Q: What is the starting design, and how does it sit on its target?

A: It is an antibody Fv modeled against a transposase IS111A/IS1328/IS1533 N-terminal domain-containing protein from a termite gut metagenome. All structures and binding effects here are computed estimates, with no experiment behind them.

Q: Take these sequences, numbered sequentially along each chain.

Target: MKKIIMGMDVSKQSVDVCVIFGDDILLEKQISNTISCIESFLQSFLKKHSFSVSDVLVCAEYTGKYTYPLCPSCRKVGVDLWLEPLRY

Starting design: VH: EVQLQQSGAELVRPGALVKLSCKASGFTLKNSLIHWVKQRPEQGLELIGWINPLTGKIIYDPKFQDKASITADTSSNTAYLQLSSLTSEDTAVYYCARGIRESLGYWGQGTTLTVSS VL: DIKMTQSPSSMSASLGESVTITCKASRDLDWYLSWYQQKPWKSPKTLIYYTDDLADGVPSRFSGSGSGQDYSLTISSLESDDTATYYCLQSEDSIETFGSGTKLELK

The predicted pose of the binder on its target:
Amino acid sequence: MKKIIMGMDVSKQSVDVCVIFGDDILLEKQISNTISCIESFLQSFLKKHSFSVSDVLVCAEYTGKYTYPLCPSCRKVGVDLWLEPLRY
Amino acid sequence: EVQLQQSGAELVRPGALVKLSCKASGFTLKNSLIHWVKQRPEQGLELIGWINPLTGKIIYDPKFQDKASITADTSSNTAYLQLSSLTSEDTAVYYCARGIRESLGYWGQGTTLTVSS
Amino acid sequence: DIKMTQSPSSMSASLGESVTITCKASRDLDWYLSWYQQKPWKSPKTLIYYTDDLADGVPSRFSGSGSGQDYSLTISSLESDDTATYYCLQSEDSIETFGSGTKLELK
Repeated sequence: MKKIIMGMDVSKQSVDVCVIFGDDILLEKQISNTISCIESFLQSFLKKHSFSVSDVLVCAEYTGKYTYPLCPSCRKVGVDLWLEPLRY
Repeated sequence: EVQLQQSGAELVRPGALVKLSCKASGFTLKNSLIHWVKQRPEQGLELIGWINPLTGKIIYDPKFQDKASITADTSSNTAYLQLSSLTSEDTAVYYCARGIRESLGYWGQGTTLTVSS
Repeated sequence: DIKMTQSPSSMSASLGESVTITCKASRDLDWYLSWYQQKPWKSPKTLIYYTDDLADGVPSRFSGSGSGQDYSLTISSLESDDTATYYCLQSEDSIETFGSGTKLELK
């Protein structure tokens, strides 16, 4: 069971991040929706709080082109990504 | 109700070793970042360090790296601060606090340590 | 290793006045700054998360602001209950650093 759940609400220019650790919010932050900013956020988060890539699951709804930077960023860092398909 | 309950006041002699406790209730210690903060009489707040009980990693402020030992016992839901080679400079109130929202959101009541010859 | 410069170290003010306490960091904190109130013989109490986000139960006359290296706590319409020492805390780094504190006394 992943202990860190990162919810990401992806928009054209930004990503709203909410990180849950256990039953509480560990942090909330808005970052730019670019590969470099998402990668930097993930790497900095793991180092700052002393977590491993294996502790983290990133969750977001699939929204087509706006989710494009998220997959390469998670792959490069090595965190698991769950993209929930949009409902009909 | 979320609480951090700290052990009672300590009066010890120089050179001794003391272990202070911080028991969590209303939440699971293993899912928390637990910080220890020192406050000498009439002085400001200083971070000692913090523990990630999930990973077992501990971060110390360099000033305390040879003075303090932070541990956690997840089975008893209790964090510990051990202080060694005590001197009068260790006379202080020691707080534990839970990290939330990139800050210290819940604080224990503090433990007064007095180091006296 | 982030250094925090908090000013003033102490101040006196009258009921109903507005005061501002500042913290300056040695580098950009990216809004990772919080404020605490400590009354004599009590544990610190969290006032503000993330520069300007009021904690539950904190009166709206407390407000935070800032960005980069410069952050402020403003207390408007001072009440006698505001007599306390105030601290900022940076949490941009894994080794968090408190400001030196500001002792506020009301006349």

Which parts meet?

A: The heavy-chain CDR-H1 and CDR-H2 loops cover the target's Phe21, His49 and Phe51, while CDR-H3 makes backbone hydrogen bonds to the strand at Ile25 and Leu26. The light chain reaches target Leu27 through Lys29, and Lys48.

Q: The first step combines heavy-chain L54F and E102V. Leu54 rests on target Lys3, Phe21 and Phe51. Glu102 touches Leu27, hydrogen-bonds to His49 and the Leu26 backbone, and pairs with Lys48. What happens?

A: The pair ranks worse, with no reliable pose. Valine cannot supply glutamate's charge, a plausible cost, though phenylalanine may contribute.

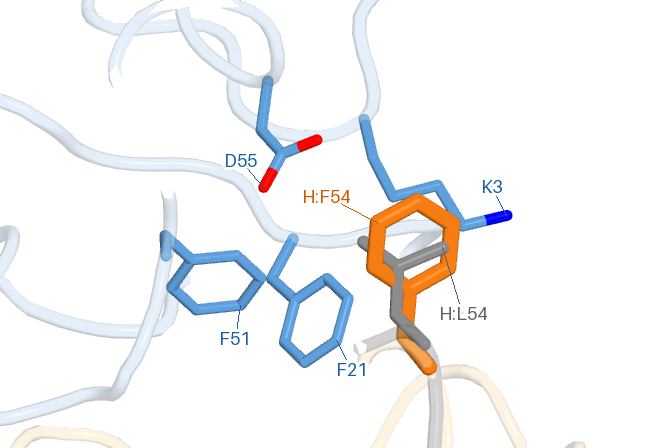
Heavy-chain L54F by target Lys3, Phe21 and Phe51, with the old side chain gray, the new orange and target residues blue. Here and below, any dashes link polar atoms that lie close in one sampled model; the text counts only contacts that most of the models share.

Q: What about heavy-chain L33I with L54I? Leu33 lies against target Phe21, Leu26 and His49.

A: That ranks far worse, and the placement is uncertain. Isoleucine branches closer to the backbone than leucine, which may spoil the fit at either site.

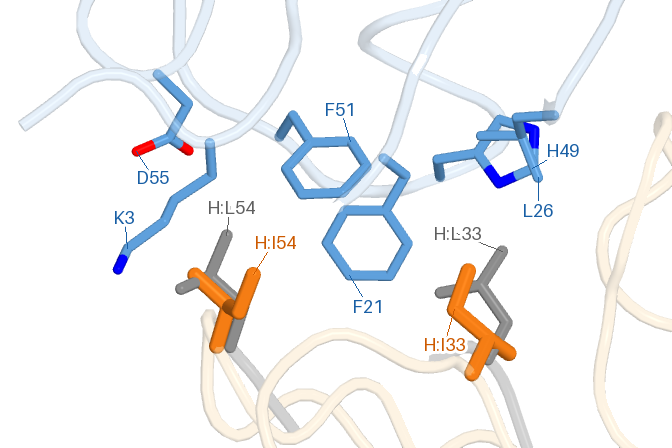
Heavy-chain L33I and L54I among target Phe21, Leu26, His49 and Phe51.

Q: Heavy-chain Asn31 contacts target Phe21 and Gly22. How does N31I fare?

A: Worse than the baseline. No dependable pose emerges, so contacts cannot explain why.

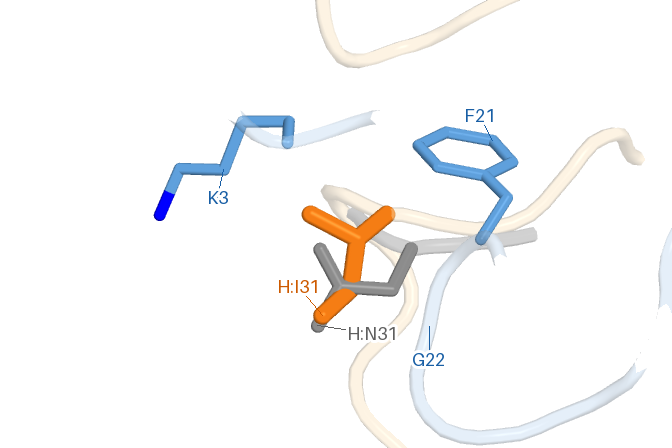
Heavy-chain N31I near target Lys3, Phe21 and Gly22.

Q: And heavy-chain N31L with G99E, where Gly99 has no steady target contact?

A: This ranks better and becomes the baseline. Leu31 keeps target Phe21 and Gly22 and adds Lys3, while Glu99 meets Leu26 and hydrogen-bonds to His49. Leucine's shape may suit this spot where isoleucine's does not, or the glutamate may be responsible.

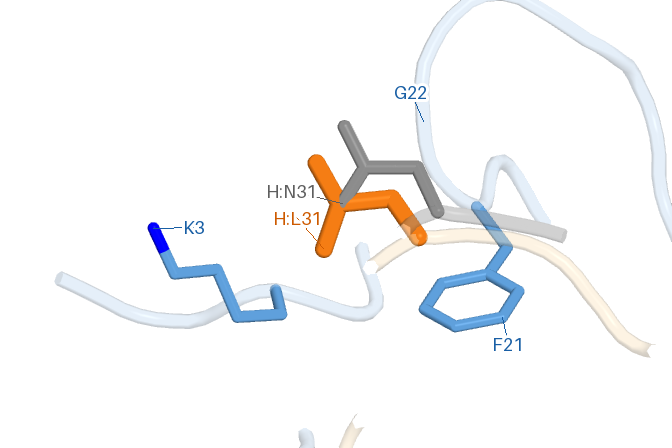
Heavy-chain N31L beside target Lys3, Phe21 and Gly22.

Q: Next come heavy-chain S32W and R101W. Ser32 grazes target Phe21. Arg101 leans on Ile25, bonds backbone to backbone with Ile25 and Leu26, and now pairs with Glu28.

A: The design ranks far worse and has no trustworthy pose. The bulky rings may crowd the interface, and tryptophan cannot form the salt bridge.

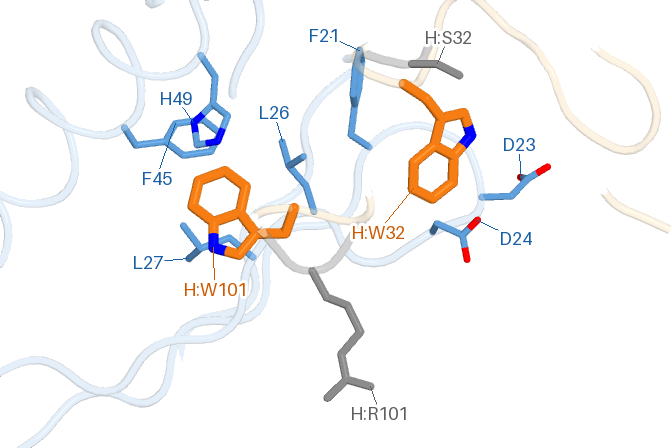
Heavy-chain S32W and R101W, overlaid on the earlier pose, near target Phe21, Asp24 and Leu26.

Q: Suppose heavy-chain R101K accompanies L31I, changing the residue against target Lys3, Phe21 and Gly22?

A: Again far worse, with the position unresolved. Lysine keeps the charge but may reach target Glu28 less well, and isoleucine at 31 has already fared poorly alone.

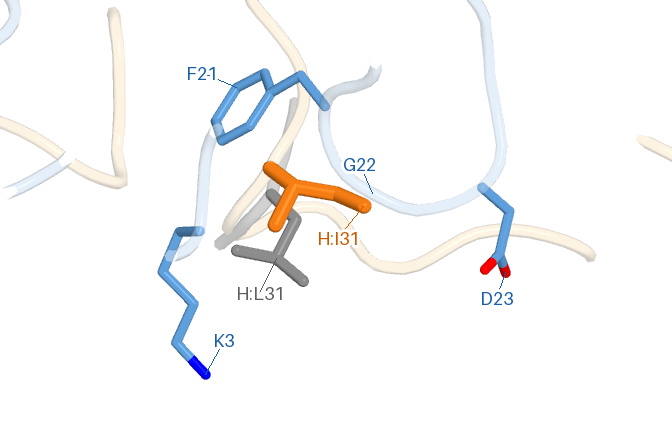
Heavy-chain L31I, superposed on the earlier pose, by target Lys3, Phe21 and Gly22.

Q: Heavy-chain Trp50 sits against target His49, and light-chain Asp93 brushes Lys48. What do W50Q and D93Q do?

A: Together they rank far worse, giving no credible pose. Losing the broad ring against the histidine may matter, as may losing a negative charge near the lysine.

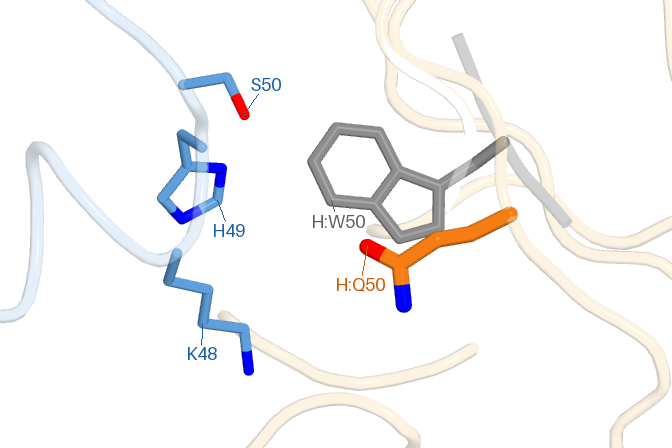
Heavy-chain W50Q near target Lys48, His49 and Ser50.

Q: Heavy-chain Thr55 hydrogen-bonds to the target's Ser50 backbone and touches Phe51. How about T55R?

A: It ranks better and is carried forward. The arginine hydrogen-bonds to target Ser54 and forms a salt bridge with target Asp55. Its length and positive charge probably let it use partners beyond threonine's reach.

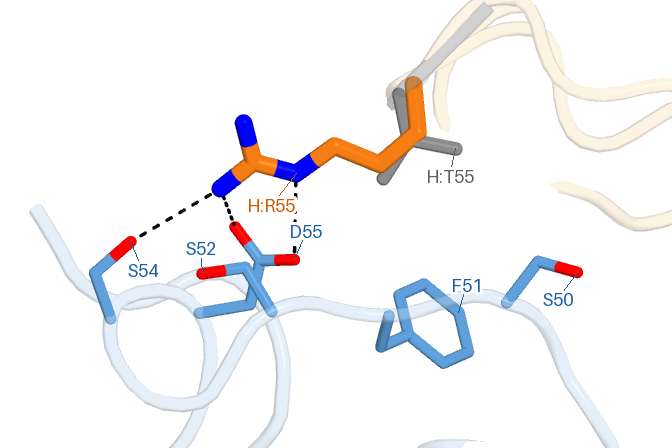
Heavy-chain T55R with target Ser50, Phe51, Ser54 and Asp55.

Q: Light-chain Ser91 hydrogen-bonds through its backbone to target Lys48. What follows from S91R?

A: A far worse ranking. Arg91 only skims target Lys48 and His49. Heavy-chain Glu102 loses its salt bridge to Lys48, and light-chain Asp30 and Tyr50 lose backbone-mediated hydrogen bonds to target Lys29 and Glu28. A large positive group beside the lysine likely unsettles the neighborhood.

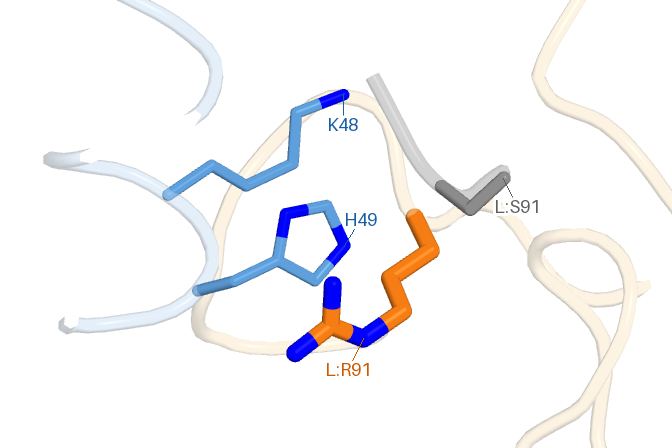
Light-chain S91R next to target Lys48 and His49.

Q: What if heavy-chain L33S replaces the leucine against target Phe21, Leu26 and His49?

A: It ranks far worse, and the model cannot place it reliably. Small, polar serine probably leaves this largely hydrophobic patch unfilled.

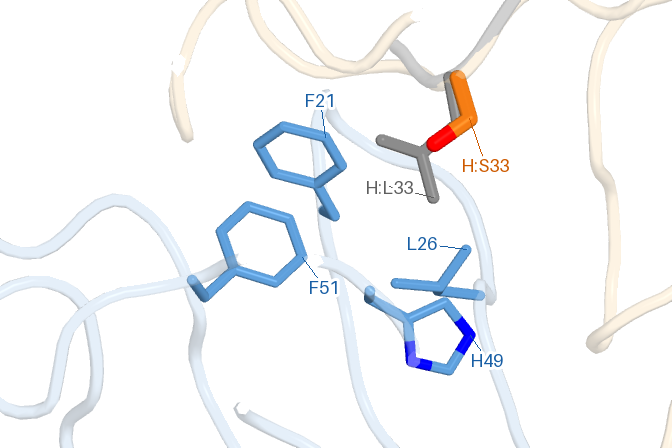
Heavy-chain L33S, set on the earlier pose, facing target Phe21, Leu26, His49 and Phe51.

Q: Consider heavy-chain L54F with R55A. Leu54 covers target Lys3, Phe21 and Phe51, and Arg55 engages Ser54 and Asp55.

A: The combination ranks worse. Phe54 keeps leucine's partners and adds target Asp55, but Ala55 merely brushes Ser50. Heavy-chain Asn52 loses its bond to the target's Ser50 backbone, and light-chain Tyr50 shifts from target Glu28 to Lys29. The missing salt bridge is a likely cost, although both L54F variants rank worse.

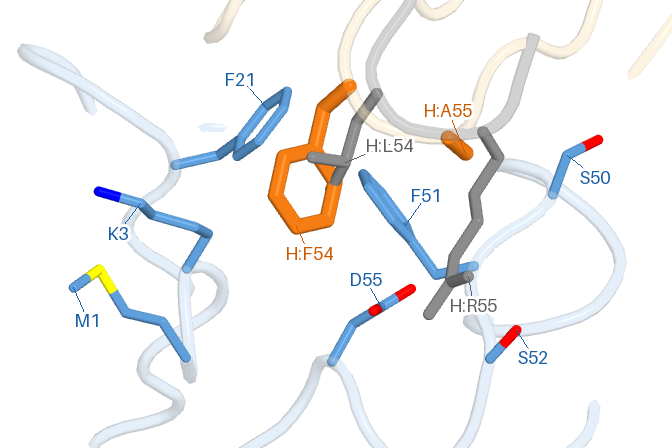
Heavy-chain L54F and R55A near target Phe21, Ser50, Phe51 and Asp55.

Q: Heavy-chain Ile100 contacts target Asp24, while light-chain Tyr50 rests on Glu28 and hydrogen-bonds to its backbone. How do I100P and Y50F compare?

A: They rank worse. Pro100 still touches target Asp24, but heavy-chain Glu99 loses contact with Leu26. Light-chain Phe50 lies against target Lys29 instead of Glu28. The absent hydroxyl could explain this, as could proline distorting CDR-H3.

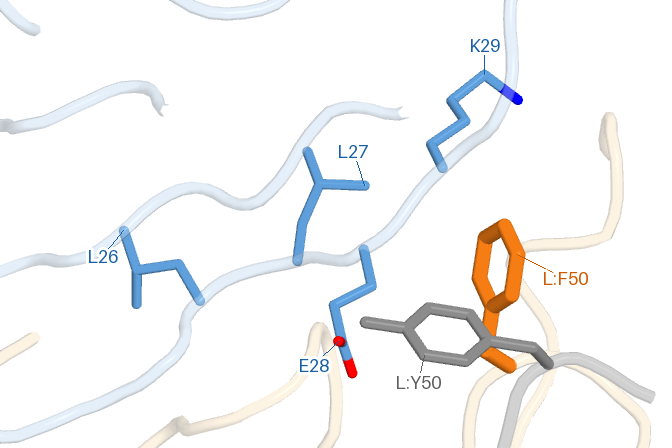
Light-chain Y50F alongside target Leu27, Glu28 and Lys29.

Q: And light-chain Y50F with heavy-chain R98E? In the baseline, Arg98 only lightly touches target Phe21, Gly22 and Asp24.

A: This pairing ranks far worse, without a convincing pose. Beyond the lost hydroxyl, a negative charge near target Asp24 may be repelled.

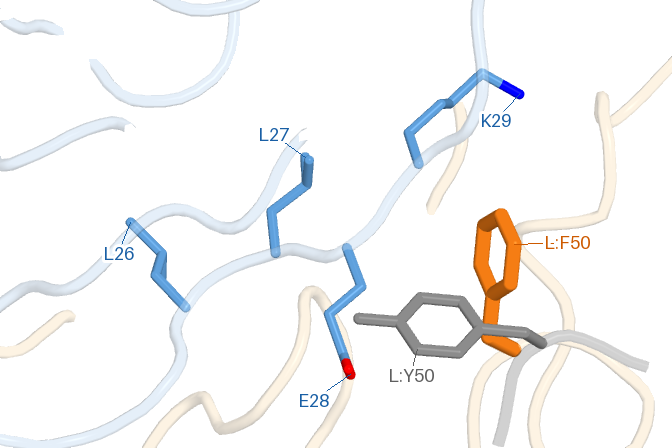
Light-chain Y50F, overlaid on the earlier pose, near target Leu27, Glu28 and Lys29.

Q: Heavy-chain Asn52 hydrogen-bonds to the backbone of target His49 and Ser50 and contacts Phe51, while heavy-chain Ile59 grazes Ser50. What about N52Q with I59L?

A: The ranking is far worse and the pose doubtful. Glutamine's extra carbon may push the amide out of position, though I59L is not tested separately.

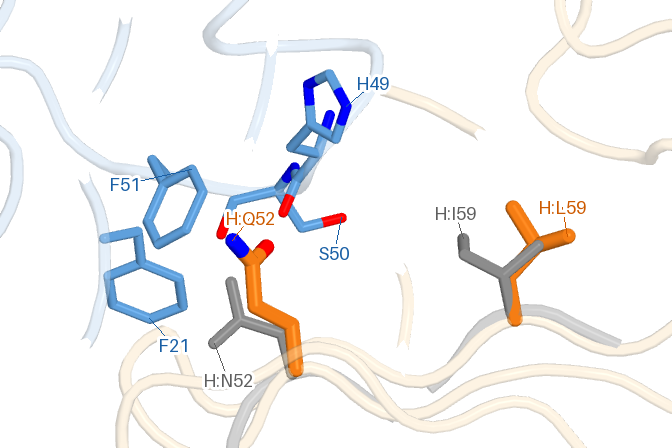
Heavy-chain N52Q and I59L, placed on the earlier pose, by target His49, Ser50 and Phe51.

Q: Now heavy-chain L54V changes the leucine on target Lys3, Phe21 and Phe51. Light-chain D30F changes an aspartate holding target Lys29 by a salt bridge and a backbone hydrogen bond.

A: These rank far worse, with no clear placement. Valine may be too short for the aromatic patch, and phenylalanine cannot pair with lysine's charge as aspartate does.

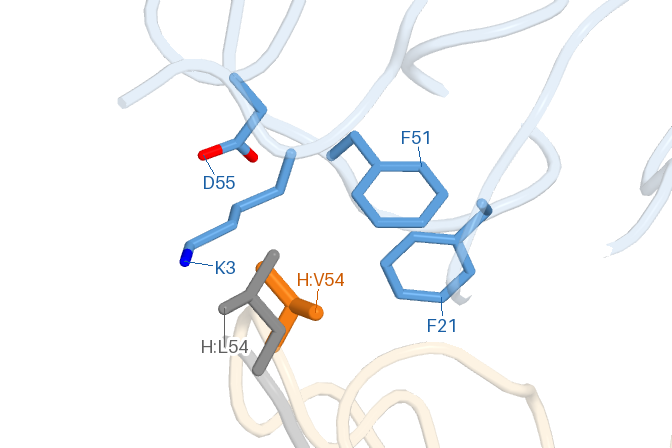
Heavy-chain L54V, superposed on the earlier pose, near target Lys3, Phe21 and Phe51.

Q: Neither heavy-chain Pro53 nor light-chain Thr51 steadily contacts the target. What comes of P53I with T51A?

A: The pair ranks better and is kept. Neither new residue makes a steady contact either. Light-chain Tyr50 gains a hydrogen bond to target Glu28, while heavy-chain Trp50 loses contact with Lys48. The replacements may adjust neighboring loop residues, but the contacts do not settle the cause.

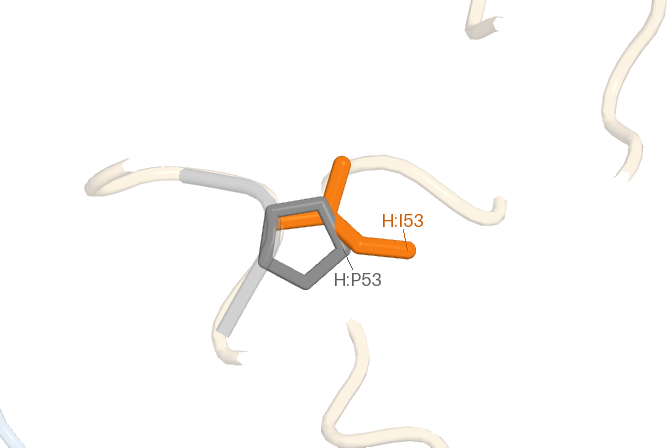
Heavy-chain P53I, with no target residue close enough to be drawn.

Q: Which design is best overall?

A: The one carrying heavy-chain N31L, P53I, T55R and G99E with light-chain T51A. It ranks far better than the start, and its predicted interface is moderately confident.

Final design: VH: EVQLQQSGAELVRPGALVKLSCKASGFTLKLSLIHWVKQRPEQGLELIGWINILRGKIIYDPKFQDKASITADTSSNTAYLQLSSLTSEDTAVYYCAREIRESLGYWGQGTTLTVSS VL: DIKMTQSPSSMSASLGESVTITCKASRDLDWYLSWYQQKPWKSPKTLIYYADDLADGVPSRFSGSGSGQDYSLTISSLESDDTATYYCLQSEDSIETFGSGTKLELK

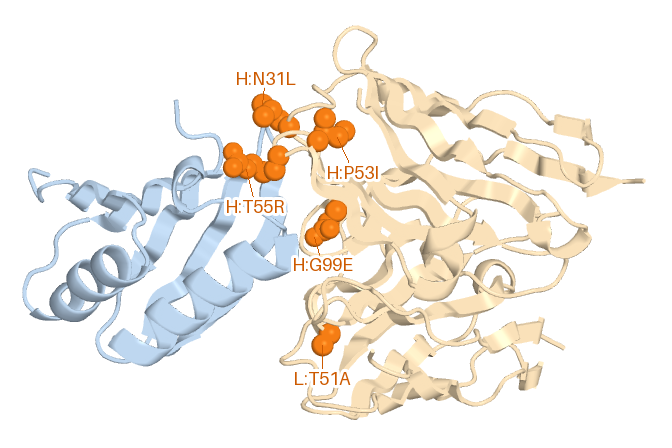
The whole final complex, with the target pale blue, the binder pale orange and side chains that differ from the start as orange spheres.

Q: What does this target want from a binder?

A: The predictions favor hydrophobic cover over target Phe21, Leu26 and Phe51, supplied by heavy-chain leucines at 31, 33 and 54, with heavy-chain Trp50 against target His49. They favor precisely placed hydrogen bonds: heavy-chain Asn52 to the target backbone at His49 and Ser50, heavy-chain Glu99 to His49, the CDR-H3 backbone to Ile25 and Leu26, and light-chain Tyr50 to Glu28.

They also favor complementary charges, with heavy-chain Arg55 at target Asp55, heavy-chain Arg101 at target Glu28, heavy-chain Glu102 at target Lys48 and light-chain Asp30 at target Lys29.

The clearest things to avoid, from single replacements, are serine at heavy-chain 33, isoleucine at heavy-chain 31 and arginine at light-chain 91. Paired replacements argue more tentatively against changing heavy-chain Leu54, removing the light-chain Tyr50 hydroxyl or giving up salt bridges.